What a nanobody needs to hold a DUF5776 domain: a walk through one design run

The target is a DUF5776 domain-containing protein from the bacterium Rummeliibacillus sp. TYF005, and the chain used here may be only one domain of it. DUF stands for "domain of unknown function". Every structure and every outcome below is computed; nothing has been measured in a laboratory.

The target chain reads: MNRRNAEKRLFDTPVKKSTSKDSPQVGTNTYYTTNPGKVKLLASCNLYTSVEFNDKTKSGLSYPKGTVFTVNGIKKSKNGVPRLIVSNGKFVLTANKEYVKKV

The binder is a nanobody, a single antibody domain that reaches its target mainly through three loops, CDR1, CDR2 and CDR3. Residues are numbered sequentially along each chain. The starting binder, our first reference, reads: QVQLVESGGGLVQPGGSLRLSCVASGFTFSNSIMNWFRQAPGKEREFVAGVDFPTGKTYYADSVKGRFTVSRDDAKNTVYLQMNSLKPEDTGVYYCKREDLDGRPSLWGQGTQVTVSS

Predicted starting complex, target first:
């Protein structure tokens, strides 16, 4: 679950004791699980330096809808969420089919 | 275009109530944590309340527990903040923020002014 701990999501907005999530399950077929080759963004997306998506792993790069990436591989986060390896292995992109589309 | 639009703010007497709305356009909340923040004049923006959409769990700052309730209407693509027993210290601009769980950038609304004053 993709740094899916709600506590981590609320980290930059501390709330006592409950600042701290596992693991929403998304619906069937939500993610590419095998390398799609190339994807086009369906929405603006961040690139990350790790399969764990959080504020510390944001690369600072964000790309608009329509950008095409060549996918170098797939790896999973610690909670089993697939992620796309892009930019010759430098960065990580979401594999969520609502956000990216195989082309 | 993607955006969040807050509404429902206004002038209210101490002890009164307001209900704020945050309507999303161009996306759904399904992979989101939706938070309310507020900013009083001369202060930093502070967390008020939020909901983790995948799990349904809600969270509240200590200063608003028992007085504010966050809720959602998925069919209207809207998150609400019900504010009861309002105090002058609740005065500020209230913002809705989307934190995306799967790689979209954070998104802020424009804000809606809440003024609690006699």
């Amino acid at each position: 679950m993709n740094r899916r701990n709600a506590e981590k999501r609320l980290f930059d907005t501390p709330v006592k004791k409950s600042t701290s999530k596992d693991s929403p399950q998304v619906g069937t077929n939500t993610y590419y699980t095998t390398n799609p080759g190339k994807v086009k963004l369906l929405a603006s997306c961040n690139l990350y330096t790790s399969v764990e998506f959080n504020d510390k792993t944001k690369s600072g790069l964000s790309y608009p809808k329509g950008t095409v990436f060549t996918v170098n591989g797939i790896k999973k986060s610690k909670n089993g969420v697939p992620r796309l390896i892009v930019s010759n292995g430098k960065f990580v992109l979401t594999a969520n089919k609502e956000y990216v589309k195989k082309v | 275009q993607v955006q969040l639009v807050e509404s429902g703010g206004g002038l209210v007497q101490p002890g009164g109530s307001l209900r704020l709305s945050c309507v999303a356009s161009g996306f759904t909340f399904s992979n989101s944590i939706m938070n309310w923040f507020r900013q009083a004049p001369g202060k930093e923006r502070e967390f008020v309340a939020g909901v983790d959409f995948p799990t349904g769990k809600t969270y509240y700052a200590d200063s608003v527990k028992g007085r504010f309730t966050v809720s959602r209407d998925d069919a209207k693509n809207t998150v609400y903040l019900q504010m009861n027993s309002l105090k002058p210290e609740d005065t500020g601009v209230y913002y809705c923020k989307r934190e995306d769980l799967d790689g979209r950038p954070s998104l802020w609304g424009q804000g809606t002014q809440v003024t609690v004053s006699s």

The site is a patch of target loops and strands. Strand residues C45, N46, Y48 and R83 lie near loop residues Y31, A43, S44, T94, N96 and Y99, with helix residue D55 and loop residue K58 close by. In the starting model, the binder's CDR3 does most of the work. Its D100 hydrogen-bonds to target Y99, D102 forms a salt bridge with R83, G103 pairs backbone to backbone with N46, and R104 lies against A43 and Y99. The binder's E99 sits close to D55, which carries the same negative charge.

What happens if two CDR3 residues change together, L101E + R104Y? In the reference, L101 rests against target R3, while R104 rests against A43 and Y99 and hydrogen-bonds to Y99. Computed binding goes down sharply, and the reference stays as it is. The model no longer settles on a believable placement, so there are no new contacts to read. The drop belongs to the pair and cannot be divided between them.

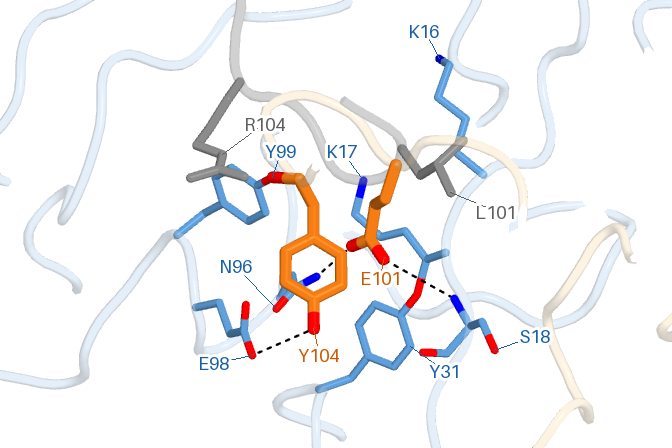
Close-up of L101E + R104Y, with the old side chains gray, the new ones orange and target residues including Y31, N96 and Y99 blue. Throughout, dashed lines are the polar contacts of just the one model drawn; the description keeps to bonds found in a majority of the models.

Can the same loop take N31T + R104L + P105Y? N31, in CDR1, only grazes N96, E98 and Y99; R104 has the contacts just described; P105 sits against S44. The trio is predicted to bind much more weakly, and none of it is kept. Again no dependable pose emerges. Leucine cannot carry arginine's positive charge or make its hydrogen bonds, which may contribute, but three mutations moved at once.

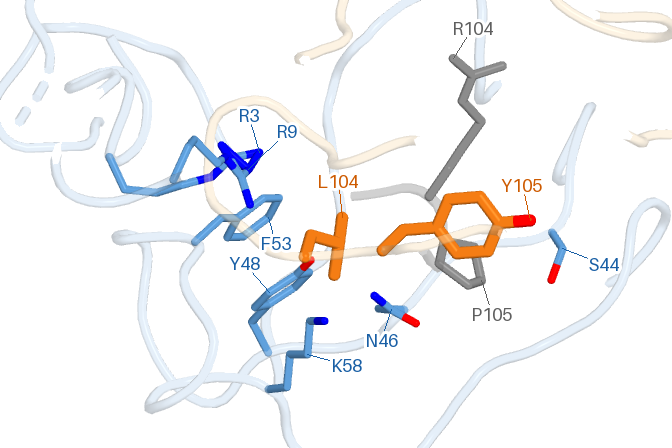
Close-up of R104L + P105Y, laid onto the earlier design's pose, with target residues including S44, N46 and K58.

What if L101 stays hydrophobic but becomes aromatic, as L101F alone? The leucine's one contact is with R3. The modelled interaction gets weaker, a plain loss rather than a collapse, and the leucine remains. The predicted placement is too uncertain to show what the phenylalanine touches. Hydrophobic character alone does not seem to be enough here, and the contacts do not say why.

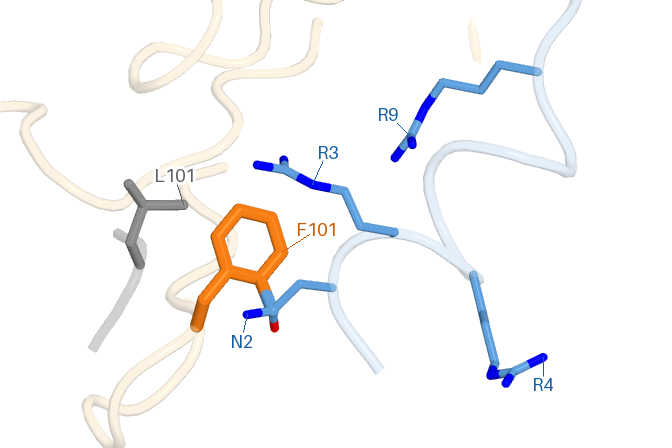
Close-up of L101F, with target residues N2, R3, R4 and R9.

Next, how does the loop respond to E99D + G103N? E99 is the acid facing acidic D55, and aspartate is a shorter acid. G103 has no side chain and meets N46 through its backbone. Computed binding falls a long way, and the reference is unchanged. No trustworthy pose is left to inspect. E99D keeps the negative charge near D55, so it offers no relief from that likely repulsion, but the share of each mutation is unknown.

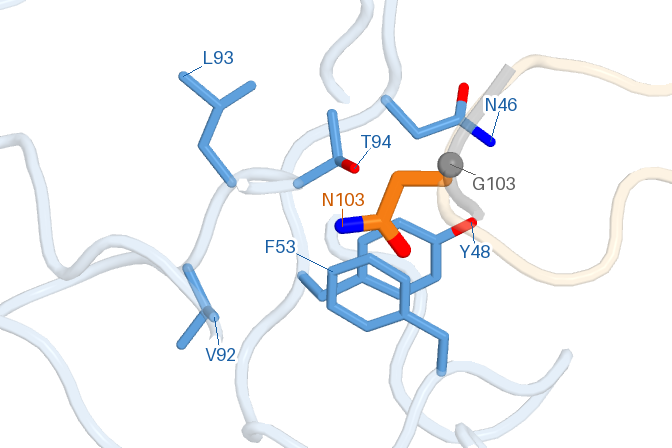
Close-up of G103N, laid onto the earlier design's pose, with target residues including N46, Y48 and T94.

What about I33R + D102Q + P105T? I33, in CDR1, has no lasting contact with the target. D102 is busy: it hydrogen-bonds to Y31 and N96, rests against Y31 and Y99, bridges to R83, and its backbone hydrogen-bonds to T94. P105 touches S44. This time the design is predicted to bind more tightly, so all three mutations are carried forward.

The pose shifts a little. Q102 gives up the R83 salt bridge and the N96 bond but keeps its contacts with Y31, Y99 and T94. T105 now hydrogen-bonds to S44, through its backbone and otherwise, and also touches C45. R33 still finds no firm partner. Elsewhere, N31 gains hydrogen bonds to E98 and Y99, and the backbone of R104 gains one to N46. Threonine's polar side chain suits S44, a likely help, though the gain belongs to the trio.

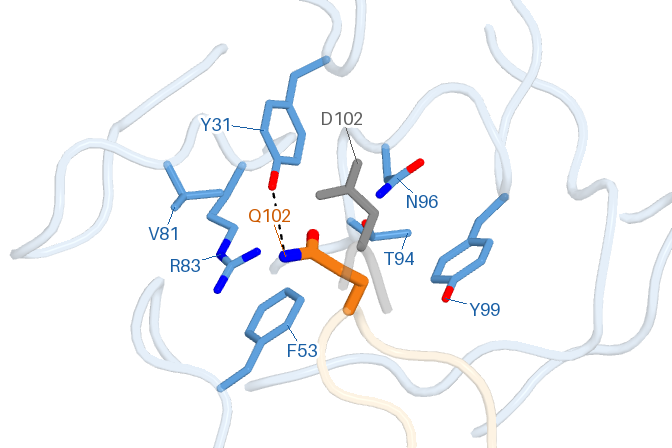
Close-up of D102Q, with target residues including Y31, R83, T94, N96 and Y99.

With that new reference, can the binder accept Y59F + G103R + R104I? Y59, in CDR2, has no stable contact here. G103 still pairs with the backbone of N46, and R104 touches A43 and Y99 and bonds to Y99 and N46. Computed binding drops heavily, and the reference holds. The pose becomes unreliable. Isoleucine cannot replace arginine's charge or polar bonds, a possible factor, but the trial does not separate the three.

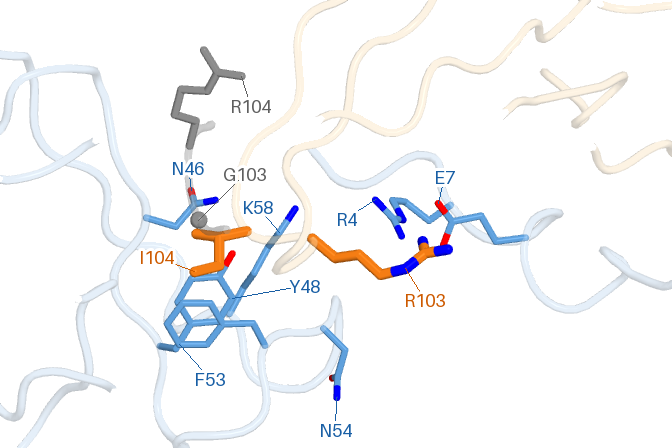
Close-up of G103R + R104I, laid onto the earlier design's pose, with target residues including E7, N46 and K58.

Would G56F + G103E do better? G56, in CDR2, lightly brushes K16 and S18, and G103 makes its backbone pairing with N46. The modelled interaction gets much weaker, so both glycines stay. With no secure placement, the new side chains cannot be assigned partners. Each mutation replaces the smallest residue with a far larger one, so crowding is a reasonable suspicion, but only a suspicion.

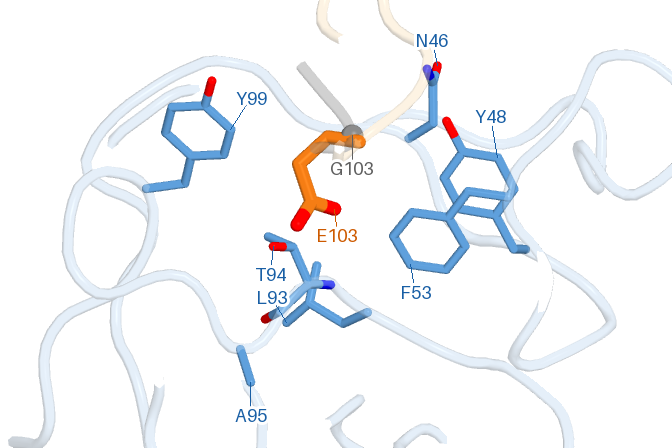
Close-up of G103E, laid onto the earlier design's pose, with target residues including N46, T94 and Y99.

What does a tyrosine do at that glycine when it comes alone, as G103Y? The residue being replaced has the same backbone pairing with N46. Computed binding is essentially unchanged, and the reference is retained. The binder, however, is modelled in a different pose, where Y103 has no stable contact. The contacts do not explain how this other arrangement comes out level.

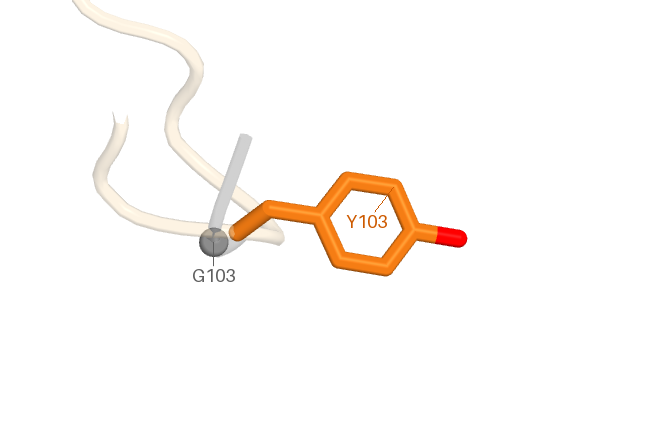
Close-up of G103Y, with the old binder laid onto the new pose and no target residue close enough to be drawn.

Now take L101Y + T105P. Since the pose shifted, L101 has had no firm contact, while T105 bonds to S44 and touches S44 and C45. Predicted binding stays about level, and neither mutation is adopted. The pose changes again, leaving both Y101 and P105 without lasting contacts. Proline cannot offer threonine's side-chain hydroxyl, but the level result shows no clear cost from the pair.

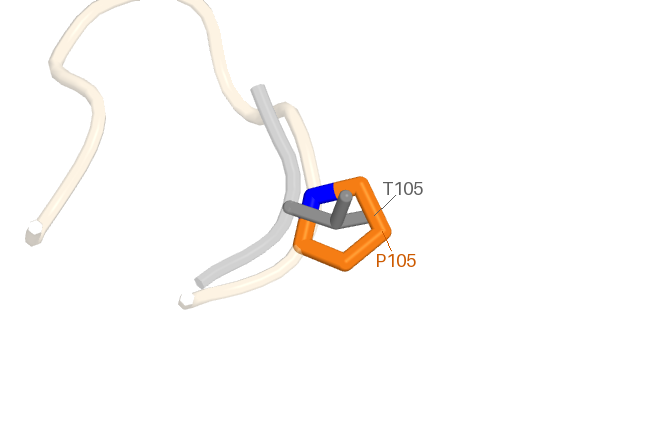
Close-up of T105P, with the old binder laid onto the new pose and no target residue close enough to be drawn.

Is T105 itself the point? T105I tests it alone, swapping a polar side chain for a greasy one of similar branching where the threonine bonds to S44. The predicted strength hardly moves, and threonine stays in the reference. The model picks another pose, in which I105 holds nothing steadily. The S44 contacts are lost without a predicted penalty, so they cannot be called essential.

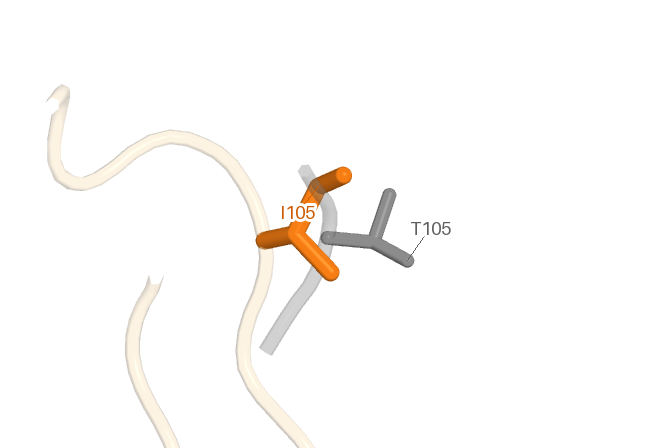
Close-up of T105I, with the old binder laid onto the new pose and no target residue close enough to be drawn.

How about G56Y + G103D? As before, G56 only skims K16 and S18, and G103 pairs with N46. The design is predicted to bind far more weakly, and the reference does not change. No convincing pose remains. Both positions again trade glycine for something bulkier, which may be the trouble, but the two are not tested apart.

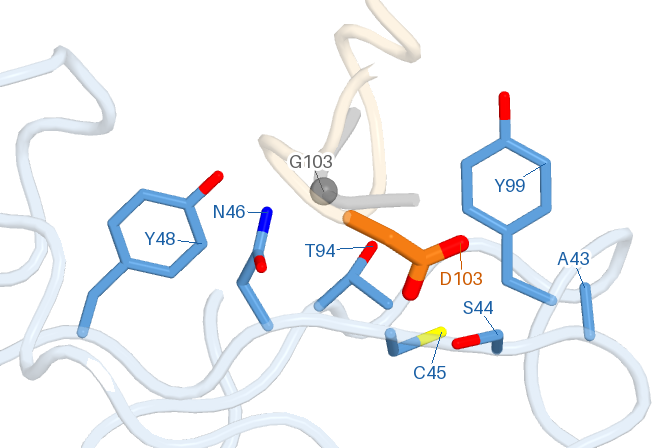
Close-up of G103D, laid onto the earlier design's pose, with target residues including S44, N46, T94 and Y99.

What if the mutations spread over two loops, T55Y + E99D + R104F? T55, in CDR2, hydrogen-bonds to S18 through its backbone. E99 is still near like-charged D55 but now also forms a salt bridge with K58. R104 keeps its contacts with A43, N46 and Y99. Computed binding neither rises nor falls noticeably, and the trio is set aside. The binder sits in a different pose, and none of the three new residues has a stable contact, so the contacts leave the level result unexplained.

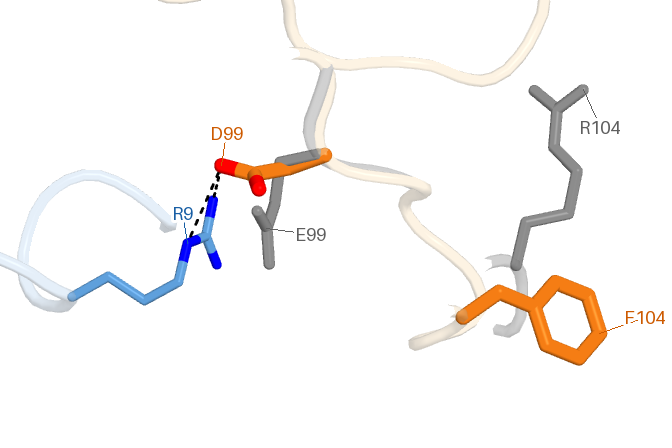
Close-up of R104F + E99D, with the old binder laid onto the new pose and target residue R9.

Does CDR1 prefer an aromatic residue, R33F, to the arginine it now carries? R33 has no firm contact in the reference. Computed binding goes down, by a plain margin, and the arginine stays. Yet F33 does gain a contact, resting against L10, in a pose that differs from the reference. A greasy ring against leucine is sensible chemistry, so this contact does not explain the loss; the changed pose may.

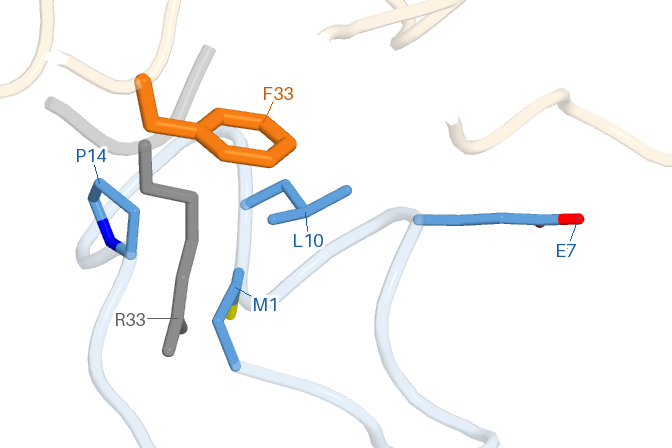
Close-up of R33F, with target residues M1, E7, L10 and P14.

Consider the end of CDR3, with S106D. S106 is near K58 but scarcely meets it. The modelled interaction gets stronger, and D106 joins the reference. The new aspartate forms a salt bridge with K58, the likely reason for the gain: a negative side chain now faces a positive one. The pose shifts slightly too, with N31 gaining a hydrogen bond to N29 and Q102 one to N96.

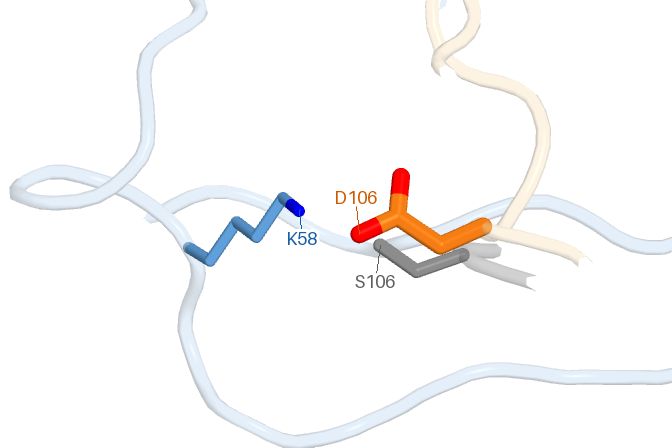
Close-up of S106D, with target residue K58.

Can this improved reference absorb T28P + L101W + G103N? T28, in CDR1, just brushes E98; L101 has no lasting contact; G103 pairs with N46. The trio is predicted to bind more weakly, and it is dropped. The pose is a different one, and none of the three new residues holds the target steadily. The N46 pairing is lost, which may matter, but the trial cannot say which mutation is to blame.

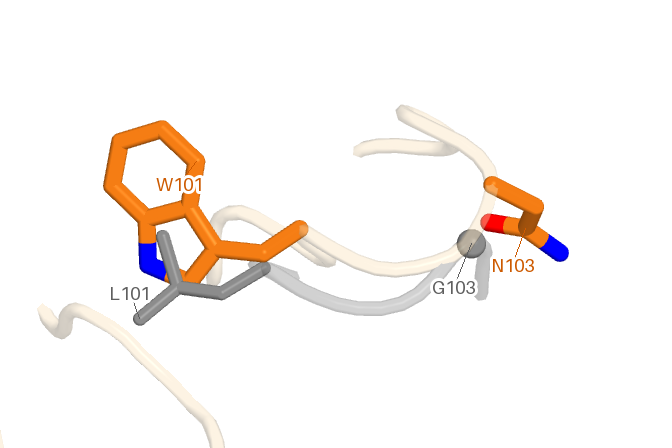
Close-up of G103N + L101W, with the old binder laid onto the new pose and no target residue close enough to be drawn.

What does leucine do at the same glycine, as G103L alone? The contact at stake is again the backbone pairing with N46. Computed binding declines plainly, and glycine is kept. L103 has no stable contact, and the pose is different. Losing the N46 pairing is a likely part of the cost, but not a full account, since G103Y lost it too and came out level.

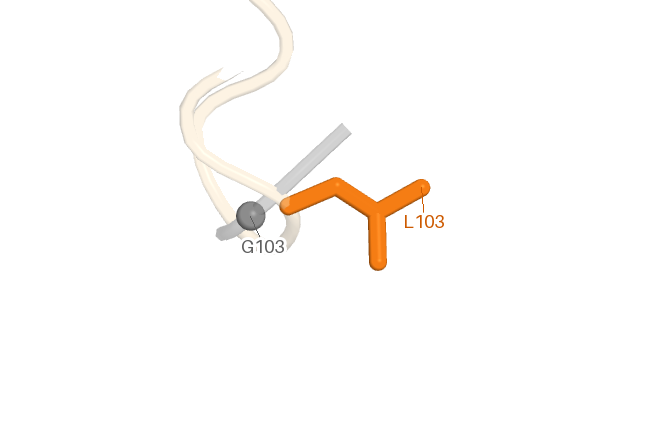
Close-up of G103L, with the old binder laid onto the new pose and no target residue close enough to be drawn.

What if the acid near D55 becomes a large aromatic residue, E99W? In the current reference, E99 has no firm contact, though earlier models placed it beside D55. The design is predicted to bind more tightly, and W99 is carried forward. The tryptophan hydrogen-bonds to D55, and the pose shifts. Removing a negative charge near an acid while adding a hydrogen bond to it is the likely reason. E99D, in either of its trials, kept the charge.

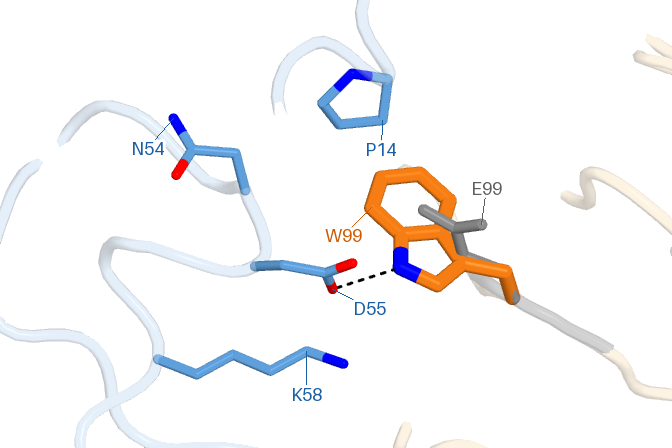
Close-up of E99W, with the old binder laid onto the new pose and target residues P14, N54, D55 and K58.

Now R33I + L101Y, which restores the original isoleucine in CDR1 and puts tyrosine in CDR3. By this stage R33 rests against L10 and hydrogen-bonds to its backbone, while L101 has no lasting contact. Computed binding goes up, and both mutations enter the reference. I33 keeps the contact with L10 but not the hydrogen bond, and Y101 now sits against P24. Both are reasonable nonpolar contacts, but the gain is shared, and L101Y made no difference when it came with T105P.

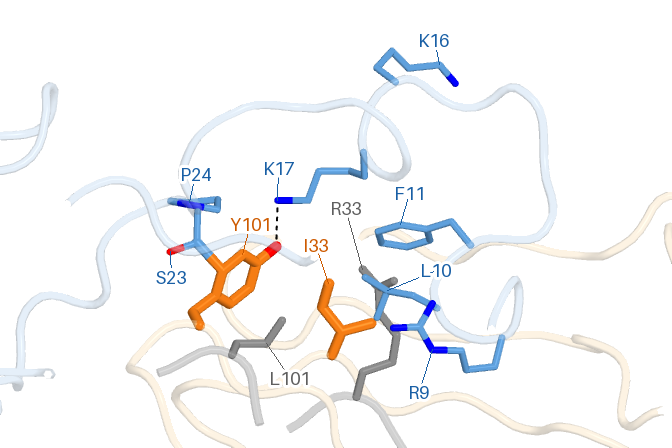
Close-up of L101Y + R33I, with target residues including L10, S23 and P24.

Finally, what does D100 contribute? D100G removes its side chain, which hydrogen-bonds to Y99 and rests against it. Computed binding falls dramatically, and the aspartate stays. The model loses any reliable placement. Glycine has no side chain to replace those contacts, so their loss is the probable cause.

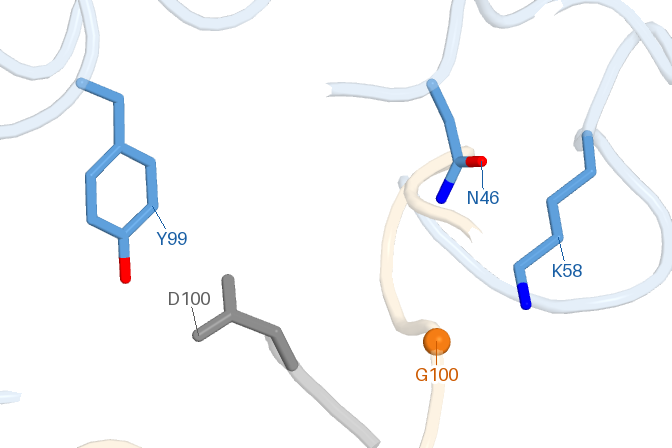
Close-up of D100G, laid onto the earlier design's pose, with target residues N46, K58 and Y99.

The best design is therefore the reference that came out of R33I + L101Y. Compared with the start, it carries E99W + L101Y + D102Q + P105T + S106D, with I33 back to its original identity. It is predicted to bind far more tightly than the starting design, and its modelled interface is confident. Its sequence reads: QVQLVESGGGLVQPGGSLRLSCVASGFTFSNSIMNWFRQAPGKEREFVAGVDFPTGKTYYADSVKGRFTVSRDDAKNTVYLQMNSLKPEDTGVYYCKRWDYQGRTDLWGQGTQVTVSS

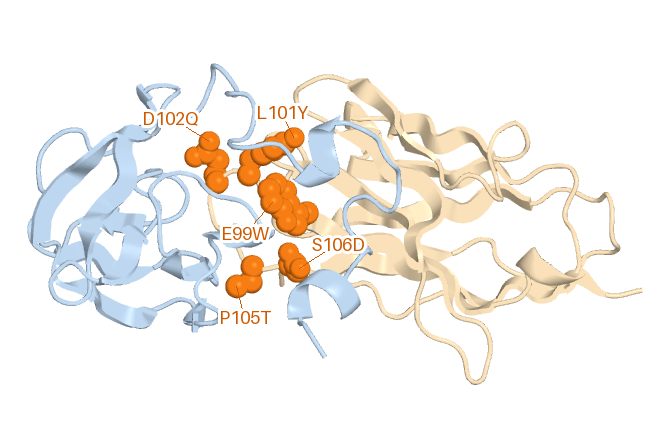
The whole final complex, with the target pale blue, the binder pale orange and the side chains that differ from the start shown as orange spheres.

What does this target want from a binder? The predictions favor a CDR3 that does most of the holding, with each side chain matched to its neighbor. The clearest lessons come from mutations tried alone. At 100, they favor keeping aspartate for Y99 and avoiding glycine. At 106, they favor an acid facing K58. At 99, they favor tryptophan beside D55 over another acid.

At 103, they favor glycine, which lets the backbone pair with N46. Leucine alone is worse, tyrosine alone is level, and asparagine, arginine, glutamate and aspartate appear only in combinations that lose. At 104, arginine is the safer choice for A43, N46 and Y99: its replacements never improve the prediction, though each came with other mutations.

Other preferences are softer. At 101, tyrosine against P24 looks promising, but its gain is shared with R33I; phenylalanine alone is worse, and glutamate and tryptophan appear only in losing combinations. At 33, isoleucine against L10 suits the final design, though arginine also entered with a winning trio, and phenylalanine did worse than that arginine. At 102, glutamine serves Y31, N96, Y99 and T94 well, but it was never tested alone. At 105, threonine bonds well to S44, yet isoleucine comes out level, so the predictions do not insist on it.

In CDR2, large aromatic residues in place of G56 are best avoided for now, with the caution that both attempts also changed G103. Overall, the predictions favor opposite charges at K58, no added negative charge near D55, and a compact, undisturbed backbone beside N46.